Mutational analysis of a nanobody designed against a cell wall assembly protein

The target is a cell wall assembly protein from Betaproteobacteria, or possibly one domain of it: MPFDLNERYVAEAEAKLGAVLPASYRSAMMVANGGEIAVGAEDWFLYPILDQSDKRRIARTCNDIVAETKTQAEQANFPSHAVALGNNGAGDQLLFLRAGDAFEPSVYVWSHETGELTRVVVDFGRLERL

The starting binder is a nanobody, with residues numbered sequentially along the chain: EVQLVESGGGLVQPGGSLRLSCAASGFTFSSYWMSWVRQAPGKGLEWIGRISTSGRAVYNPSLKSLVTISRDNSKNTLYLQMNSLRAEDTATYYCATVPTHENPDGEIYWGQGTTVTVSS

In silico complex, binder last:
């Protein structure tokens, strides 16, 4: 079960990413930092936002959106303006796409096999947390 | 019994290099992702990076290119190479296991830490 998250760590992640995260996502992660989410008929694993407030939280959140995005960016066809939010266990990623100094609120699925982006919802807050 | 024992800390001059080791026992080391974390005196914890079972490492971007994490699964040992050390790198350095998506409720084991002091 995911822990709550102090807003300061959301801000730290935004600073590292160079852009503001969508409001519904920020609010959701502050209540439950990570966990599972339903996308269509599949359950997906959300990467947490790194929480350095204590040892237990660091260990549980060091697979965070910033570090995972850096890993995924090594893929040749991964979008250069994306942040990876989670995966389906098969290599595909949930993304926000950056526009200037903010990420757009729409959530995309990126196929690691084809590089195809498919918009799945217009706002993170519409996805069902599990 | 699970043990993680860090070693290799000590006093080093600014600009110097140091290699820390974390010896693991009591669990299947090669099946766990591992992490390095540090804590400067009077400061909060700072995640350094993590390394997968296959040896691919990911780092806290705030630490830039100061550090390299590696592992030798045949020796049950995790390493942290630190270069171009500065006074702000003075800290106690800990190794830890990392829960994964395959084992999200996996036990979190921590070492006792080894202290690095960067001073003239």
């Amino acid at each position: 079960m995911p822990f709550d998250l102090n807003e300061r760590y959301v801000a730290e992640a935004e600073a590292k990413l160079g852009a503001v995260l969508p409001a519904s996502y920020r609010s959701a992660m502050m209540v439950a930092n990570g966990g599972e989410i339903a996308v269509g008929a599949e359950d997906w694993f959300l990467y947490p936002i790194l929480d350095q407030s204590d040892k237990r939280r660091i260990a549980r959140t060091c697979n965070d959106i910033v570090a995972e995005t850096k890993t995924q960016a090594e893929q040749a066809n991964f979008p250069s303006h994306a942040v990876a939010l989670g995966n389906n266990g098969a290599g595909d990623q949930l993304l926000f796409l950056r526009a200037g100094d903010a990420f757009e609120p729409s959530v995309y699925v990126w196929s690691h096999e084809t590089g195809e982006l498919t918009r799945v919802v217009v706002d993170f807050g519409r996805l069902e947390r599990l | 019994e699970v043990q993680l024992v860090e070693s290799g800390g000590g006093l080093v001059q600014p600009g110097g290099s140091l290699r820390l080791s974390c010896a693991a026992s009591g669990f299947t080391f090669s099946s766990y992702w591992m992490s390095w974390v540090r804590q400067a005196p009077g400061k909060g914890l700072e995640w350094i990076g993590r390394i997968s079972t296959s040896g691919r490492a990911v780092y806290n971007p705030s630490l830039k290119s100061l550090v390299t994490i590696s592992r030798d699964n045949s020796k049950n040992t995790l390493y942290l190479q630190m270069n171009s050390l500065r006074a702000e790198d003075t800290a106690t350095y800990y190794c830890a296991t990392v829960p994964t998506h395959e084992n999200p409720d996996g036990e979190i084991y921590w070492g006792q830490g080894t202290t690095v002091t960067v001073s003239s």

All structures and effects on binding described here come from computation rather than measurement, and they may be mistaken.

The first variant carries G106Y, which replaces a CDR3 glycine that has no steady contact with the target. It scores about level with the starting design, which remains the template for further mutation. The tyrosine finds no lasting partner either, which probably explains why so large an addition matters so little.

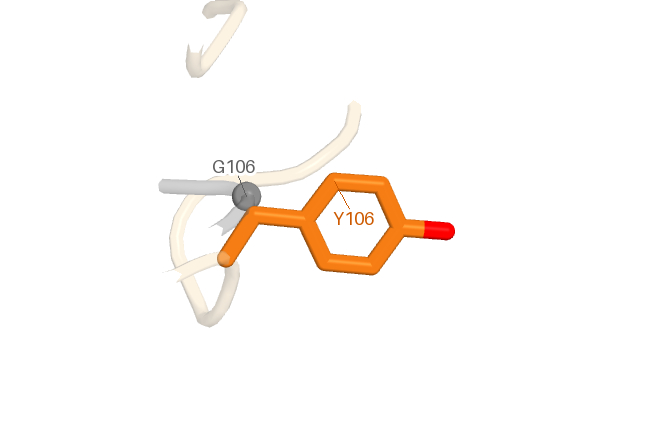
G106Y, with no target residue near enough to draw; close-ups show the old side chain in gray, the new one in orange and target residues in blue. In every panel, a dashed line is a polar contact in that particular model; the text counts only contacts that most of the models share.

T97F and I108D are introduced together in CDR3. Thr97 only grazes target Ala59, whereas Ile108 rests against Arg56, Ala59 and Arg60 of a target helix. The pair is predicted to be severely damaging and is dropped. The binder can no longer be placed reliably, so there are no new contacts to interpret. Aspartate may suit a nonpolar packing site poorly despite the nearby arginines, or phenylalanine may crowd the base of the loop.

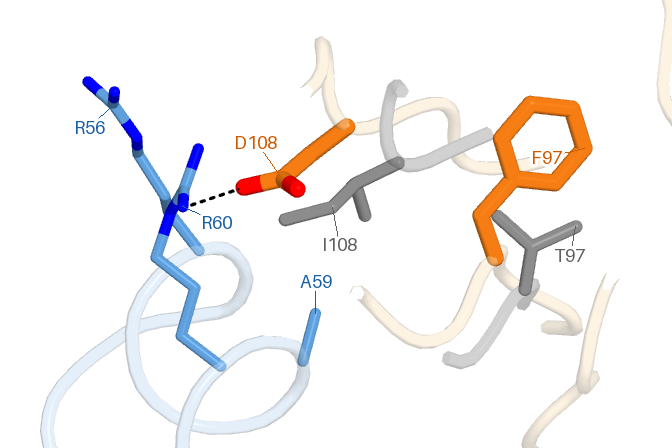
I108D and T97F with target Arg56, Ala59 and Arg60.

P104Q replaces a CDR3 proline in marginal contact with target Arg60. The mutation is predicted to be tolerated, without clear gain, and the template stays the same. The backbone of Gln104 forms a hydrogen bond to Arg60, a benefit perhaps offset by the loss of proline's rigidity.

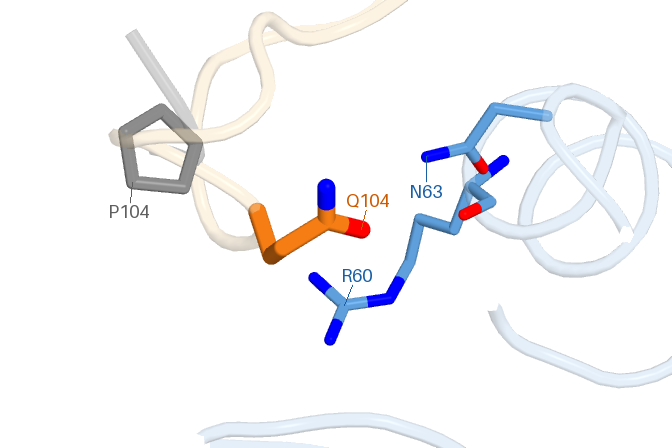
P104Q with target Arg60 and Asn63.

The next variant combines R50N and H101N. Arg50 of CDR2 forms a salt bridge with target Glu68 and lies against Cys62 and Asn63, while His101 of CDR3 contacts target Phe45. The combination is computed to be unfavorable and is not kept. No dependable model of the complex emerges. A short, neutral asparagine can replace neither the salt bridge nor the histidine ring, so either mutation could be responsible.

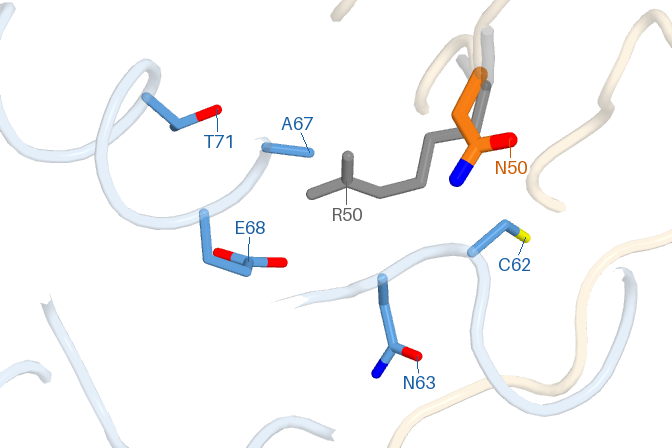
R50N with target Cys62, Asn63, Ala67, Glu68 and Thr71.

M34L alters a CDR1 methionine that makes no persistent target contact. This variant scores above the template and takes its place. Leu34 also stays out of the interface, and binder Arg50 loses its packing against target Asn63, so the contacts do not explain the gain. This position usually faces the nanobody core, where leucine may support the loops better.

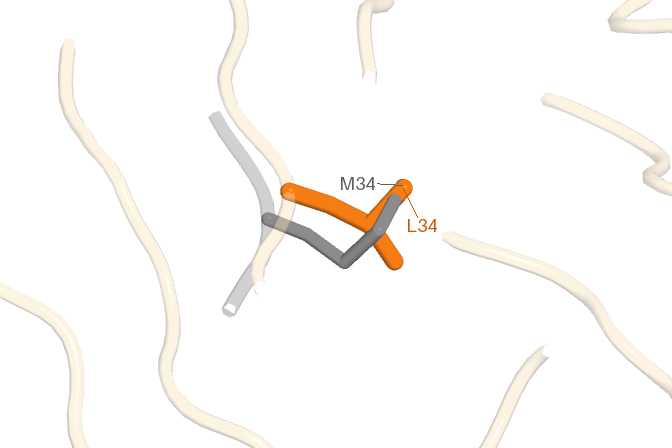
M34L, with no target residue close enough to be shown.

R50K and R56K exchange two CDR2 arginines for lysines. Binder Arg50 pairs with target Glu68 and touches Cys62, and binder Arg56 pairs with target Glu74. The exchange is predicted to be damaging, and both arginines stay. The lysines preserve the salt bridges, but the Cys62 contact disappears, as does a hydrogen bond from framework Asn60 to target Lys16. Charge alone thus seems insufficient, and arginine's broad, flat guanidinium group may matter at one or both sites.

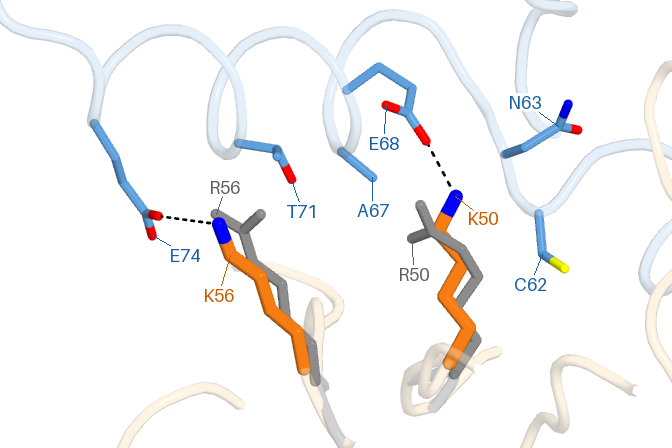
R50K and R56K with target Cys62, Asn63, Ala67, Glu68, Thr71 and Glu74.

P104W puts tryptophan in place of the CDR3 proline that brushes target Arg60. The result scores below the template and is set aside. Trp104 lies against Arg60 and bonds to it through the backbone, and binder Arg50 regains target Asn63. However, binder Asp105 loses its salt bridge to Arg60, and binder Asn60 its bond to target Lys16. Since glutamine is tolerated here, the bulk of the indole is a likelier cause than the removal of proline.

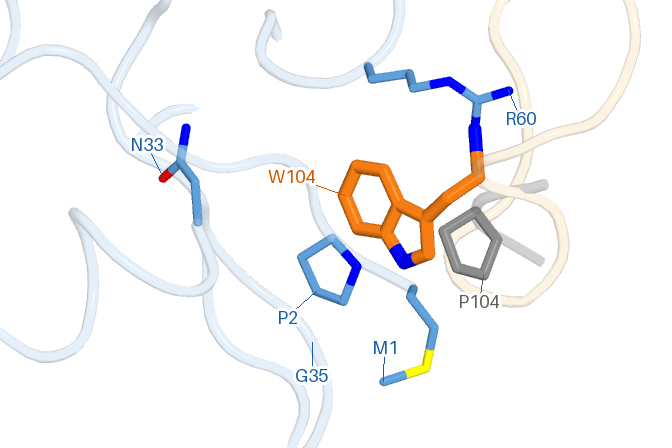
P104W, with the old binder laid onto the new pose, beside target Met1, Pro2, Asn33, Gly35 and Arg60.

R56S is then paired with G106Y. Binder Arg56 holds the salt bridge to target Glu74, and Gly106 has no regular partner. Together the mutations are computed to be favorable, and both enter the template. Neither new residue contacts the target steadily, and the links from binder Asn60 and Asp105 to target Lys16 and Arg60 are lost, leaving the gain unexplained by contacts. The Glu74 salt bridge appears dispensable.

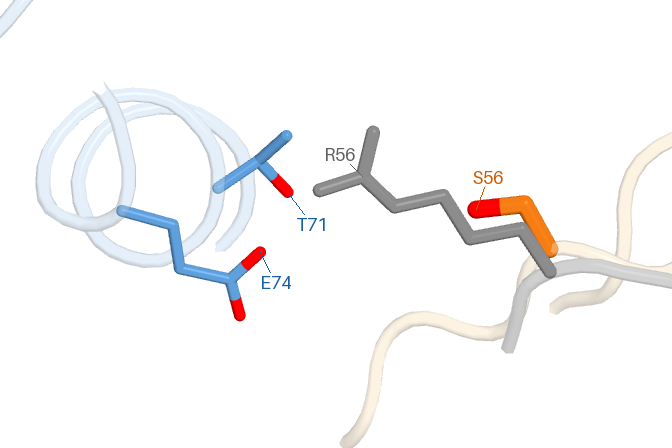
R56S with target Thr71 and Glu74.

S31K places lysine at a CDR1 position where serine has no stable contact with the target. It is predicted to be advantageous and is carried forward. Lys31 makes no stable contact either; a longer-range electrostatic effect is possible, but the interface offers no direct explanation.

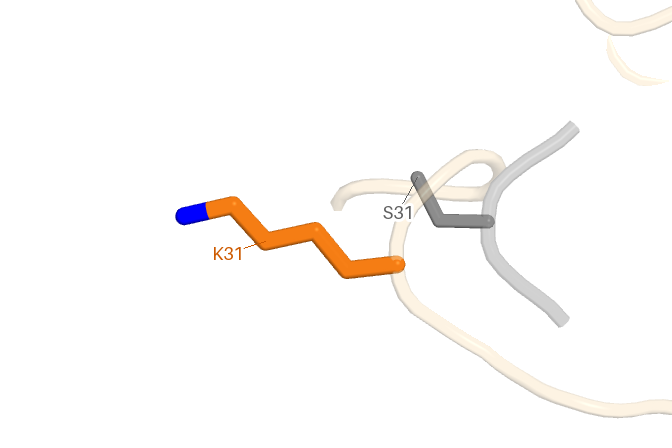
S31K, with no target residue within drawing distance.

E102P and I108P bring two prolines into CDR3. Glu102 has no steady partner, and Ile108 at this stage rests on target Ala59 and Arg60. The variant scores far above the template and replaces it. Pro102 now lies against target Phe45, Leu46 and Tyr47, and Pro108 against target Arg56 and Ala59. Binder Asn60 and Pro61 engage target Lys16, and Pro104 reaches target Pro2, although binder Trp47, Arg50 and Pro99 give up packing with Ala67, Cys62 and Arg60, respectively. A nonpolar ring plausibly suits the hydrophobic patch better than glutamate, and both prolines may stiffen the loop in a fitting shape. Their separate contributions are unresolved.

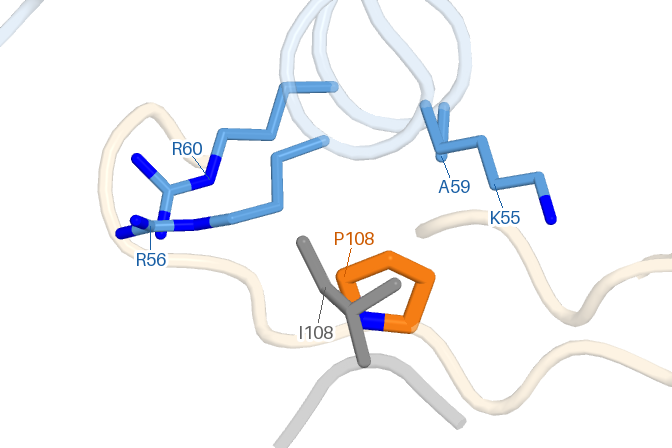
I108P with target Lys55, Arg56, Ala59 and Arg60.

N103Q and E107D lengthen one CDR3 side chain and shorten another. Asn103 skims target Arg60, while Glu107 forms salt bridges with target Arg56 and Arg60. The pair is computed to be unfavorable and is discarded. Gln103 remains peripheral, but Asp107 loses both salt bridges, even as binder Asp105 gains a backbone hydrogen bond to Arg60. Aspartate is probably too short to reach the arginines, though the mutations are not examined separately.

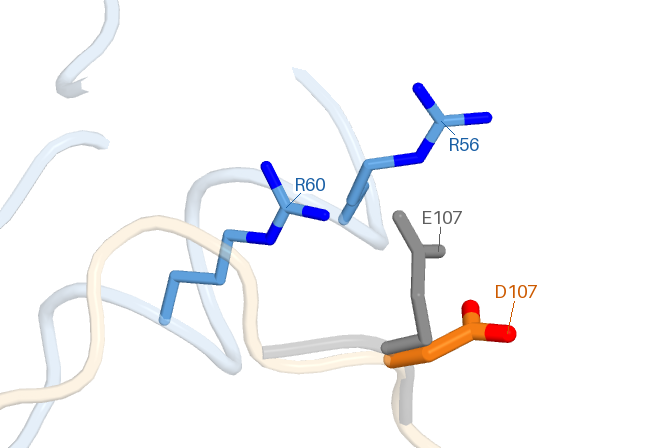
E107D with target Arg56 and Arg60.

P99Y replaces a CDR3 proline in light contact with target Ala59 and Asn63. It is predicted to be highly damaging, so proline is retained. Tyr99 packs against Arg60 and makes a hydrogen bond between its backbone and that of Ala59. Meanwhile, binder Pro102 leaves target Leu46 and Tyr47, and binder Asn60 loses its bond to Lys16. The local gains seem to come from a reshaped loop that fits the hydrophobic patch less well.

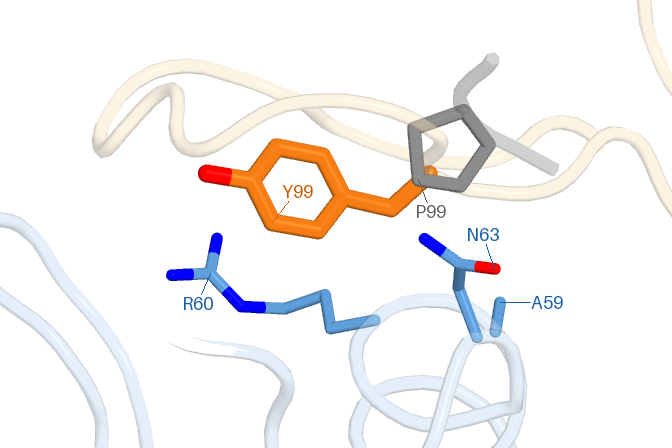
P99Y with target Ala59, Arg60 and Asn63.

R50Y and P108V change the CDR2 arginine paired with target Glu68 and the CDR3 proline seated on target Arg56 and Ala59. Scoring far below the template, the variant is rejected. Its position on the target is too uncertain to assign contacts. Tyrosine cannot form the salt bridge and valine lacks proline's backbone constraint, so both may contribute.

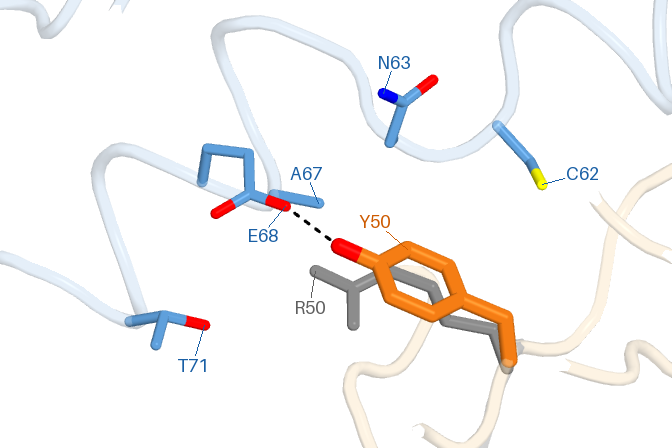
R50Y with target Cys62, Asn63, Ala67, Glu68 and Thr71.

P108V is also made alone, removing the same proline from target Arg56 and Ala59. It is computed to be strongly unfavorable, and the template stands. Val108 contacts Ala59 and Arg60, much as isoleucine does. Binder Pro99 and Asn103 also engage Arg60, and Pro104 meets target Met1, but Asn60 and Pro61 release target Lys16, and Val98 leaves Ala59. Proline at 108 therefore matters in its own right, probably by setting how the loop sits on the helix.

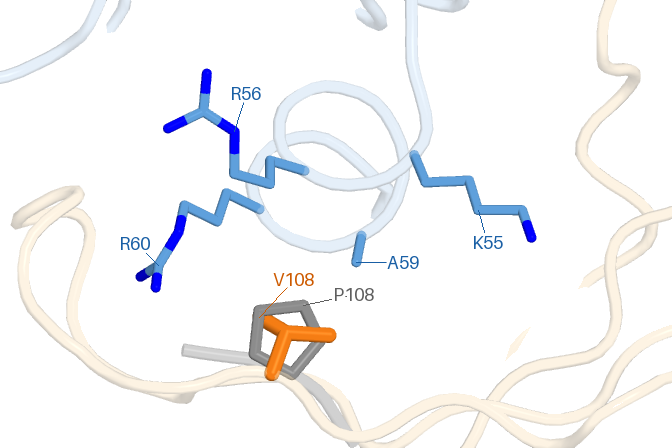
P108V with target Lys55, Arg56, Ala59 and Arg60.

Y106N replaces the CDR3 tyrosine, whose backbone now forms a hydrogen bond to target Arg60. This variant scores far below the template and is not adopted. Asn106 keeps only a faint contact with Arg60. Binder Pro99 and Trp110 gain packing with target Arg60 and Ala59, while binder Asn60, Val98 and Pro102 lose Lys16, Ala59 and Leu46, respectively. Asparagine could make the same backbone bond, so the effect is probably indirect. Tyrosine, although no better than glycine in the starting design, may help to brace the later, proline-rich loop.

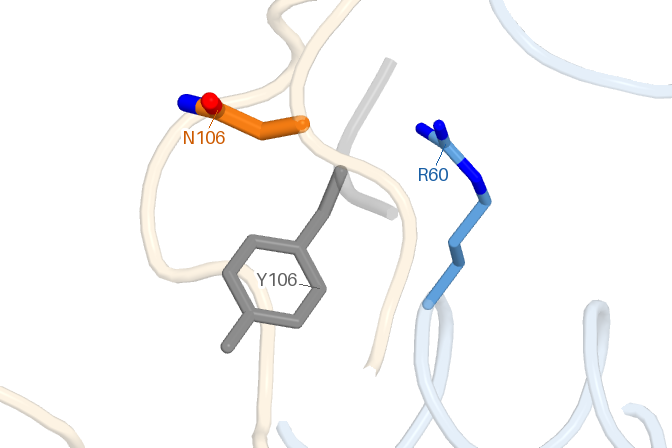
Y106N with target Arg60.

The best design carries M34L, R56S, G106Y, S31K, E102P and I108P. It scores far above the starting design, and its interface is predicted with confidence.

Its sequence is: EVQLVESGGGLVQPGGSLRLSCAASGFTFSKYWLSWVRQAPGKGLEWIGRISTSGSAVYNPSLKSLVTISRDNSKNTLYLQMNSLRAEDTATYYCATVPTHPNPDYEPYWGQGTTVTVSS

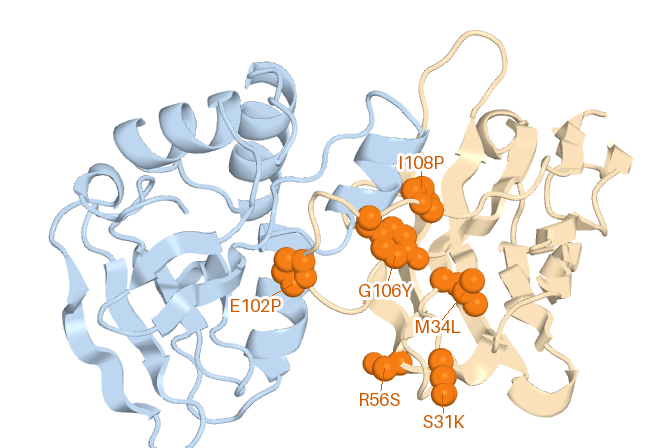
The final complex, with the target in pale blue, the binder in pale orange and side chains that differ from the start as orange spheres.

The predictions favor a binder that covers the target's helical stretch from Lys55 to Arg60 with both framework and CDR3. The nonpolar and aromatic framework residues Val37, Leu45, Trp47, Tyr94 and Trp110 surround target Lys55 and Ile58, while Asn60 and Pro61 engage target Lys16, although none of these positions is mutated here. In CDR3, the preferred combination has Pro102 on the target patch from Phe45 to Tyr47, Pro108 on target Arg56 and Ala59, and Pro99 and Tyr106 apparently maintaining the loop's shape. Long charged side chains also appear preferred, with Glu107 reaching target Arg56 and Arg60 and Arg50 reaching target Glu68, though this evidence comes from paired mutations. Leu34 and Lys31 help without steady contact. The predictions disfavor bulky aromatics at binder positions 99 and 104, valine at 108 and asparagine at 106, and they suggest that extra contact with target Arg60 is a poor trade when it loosens the interface elsewhere.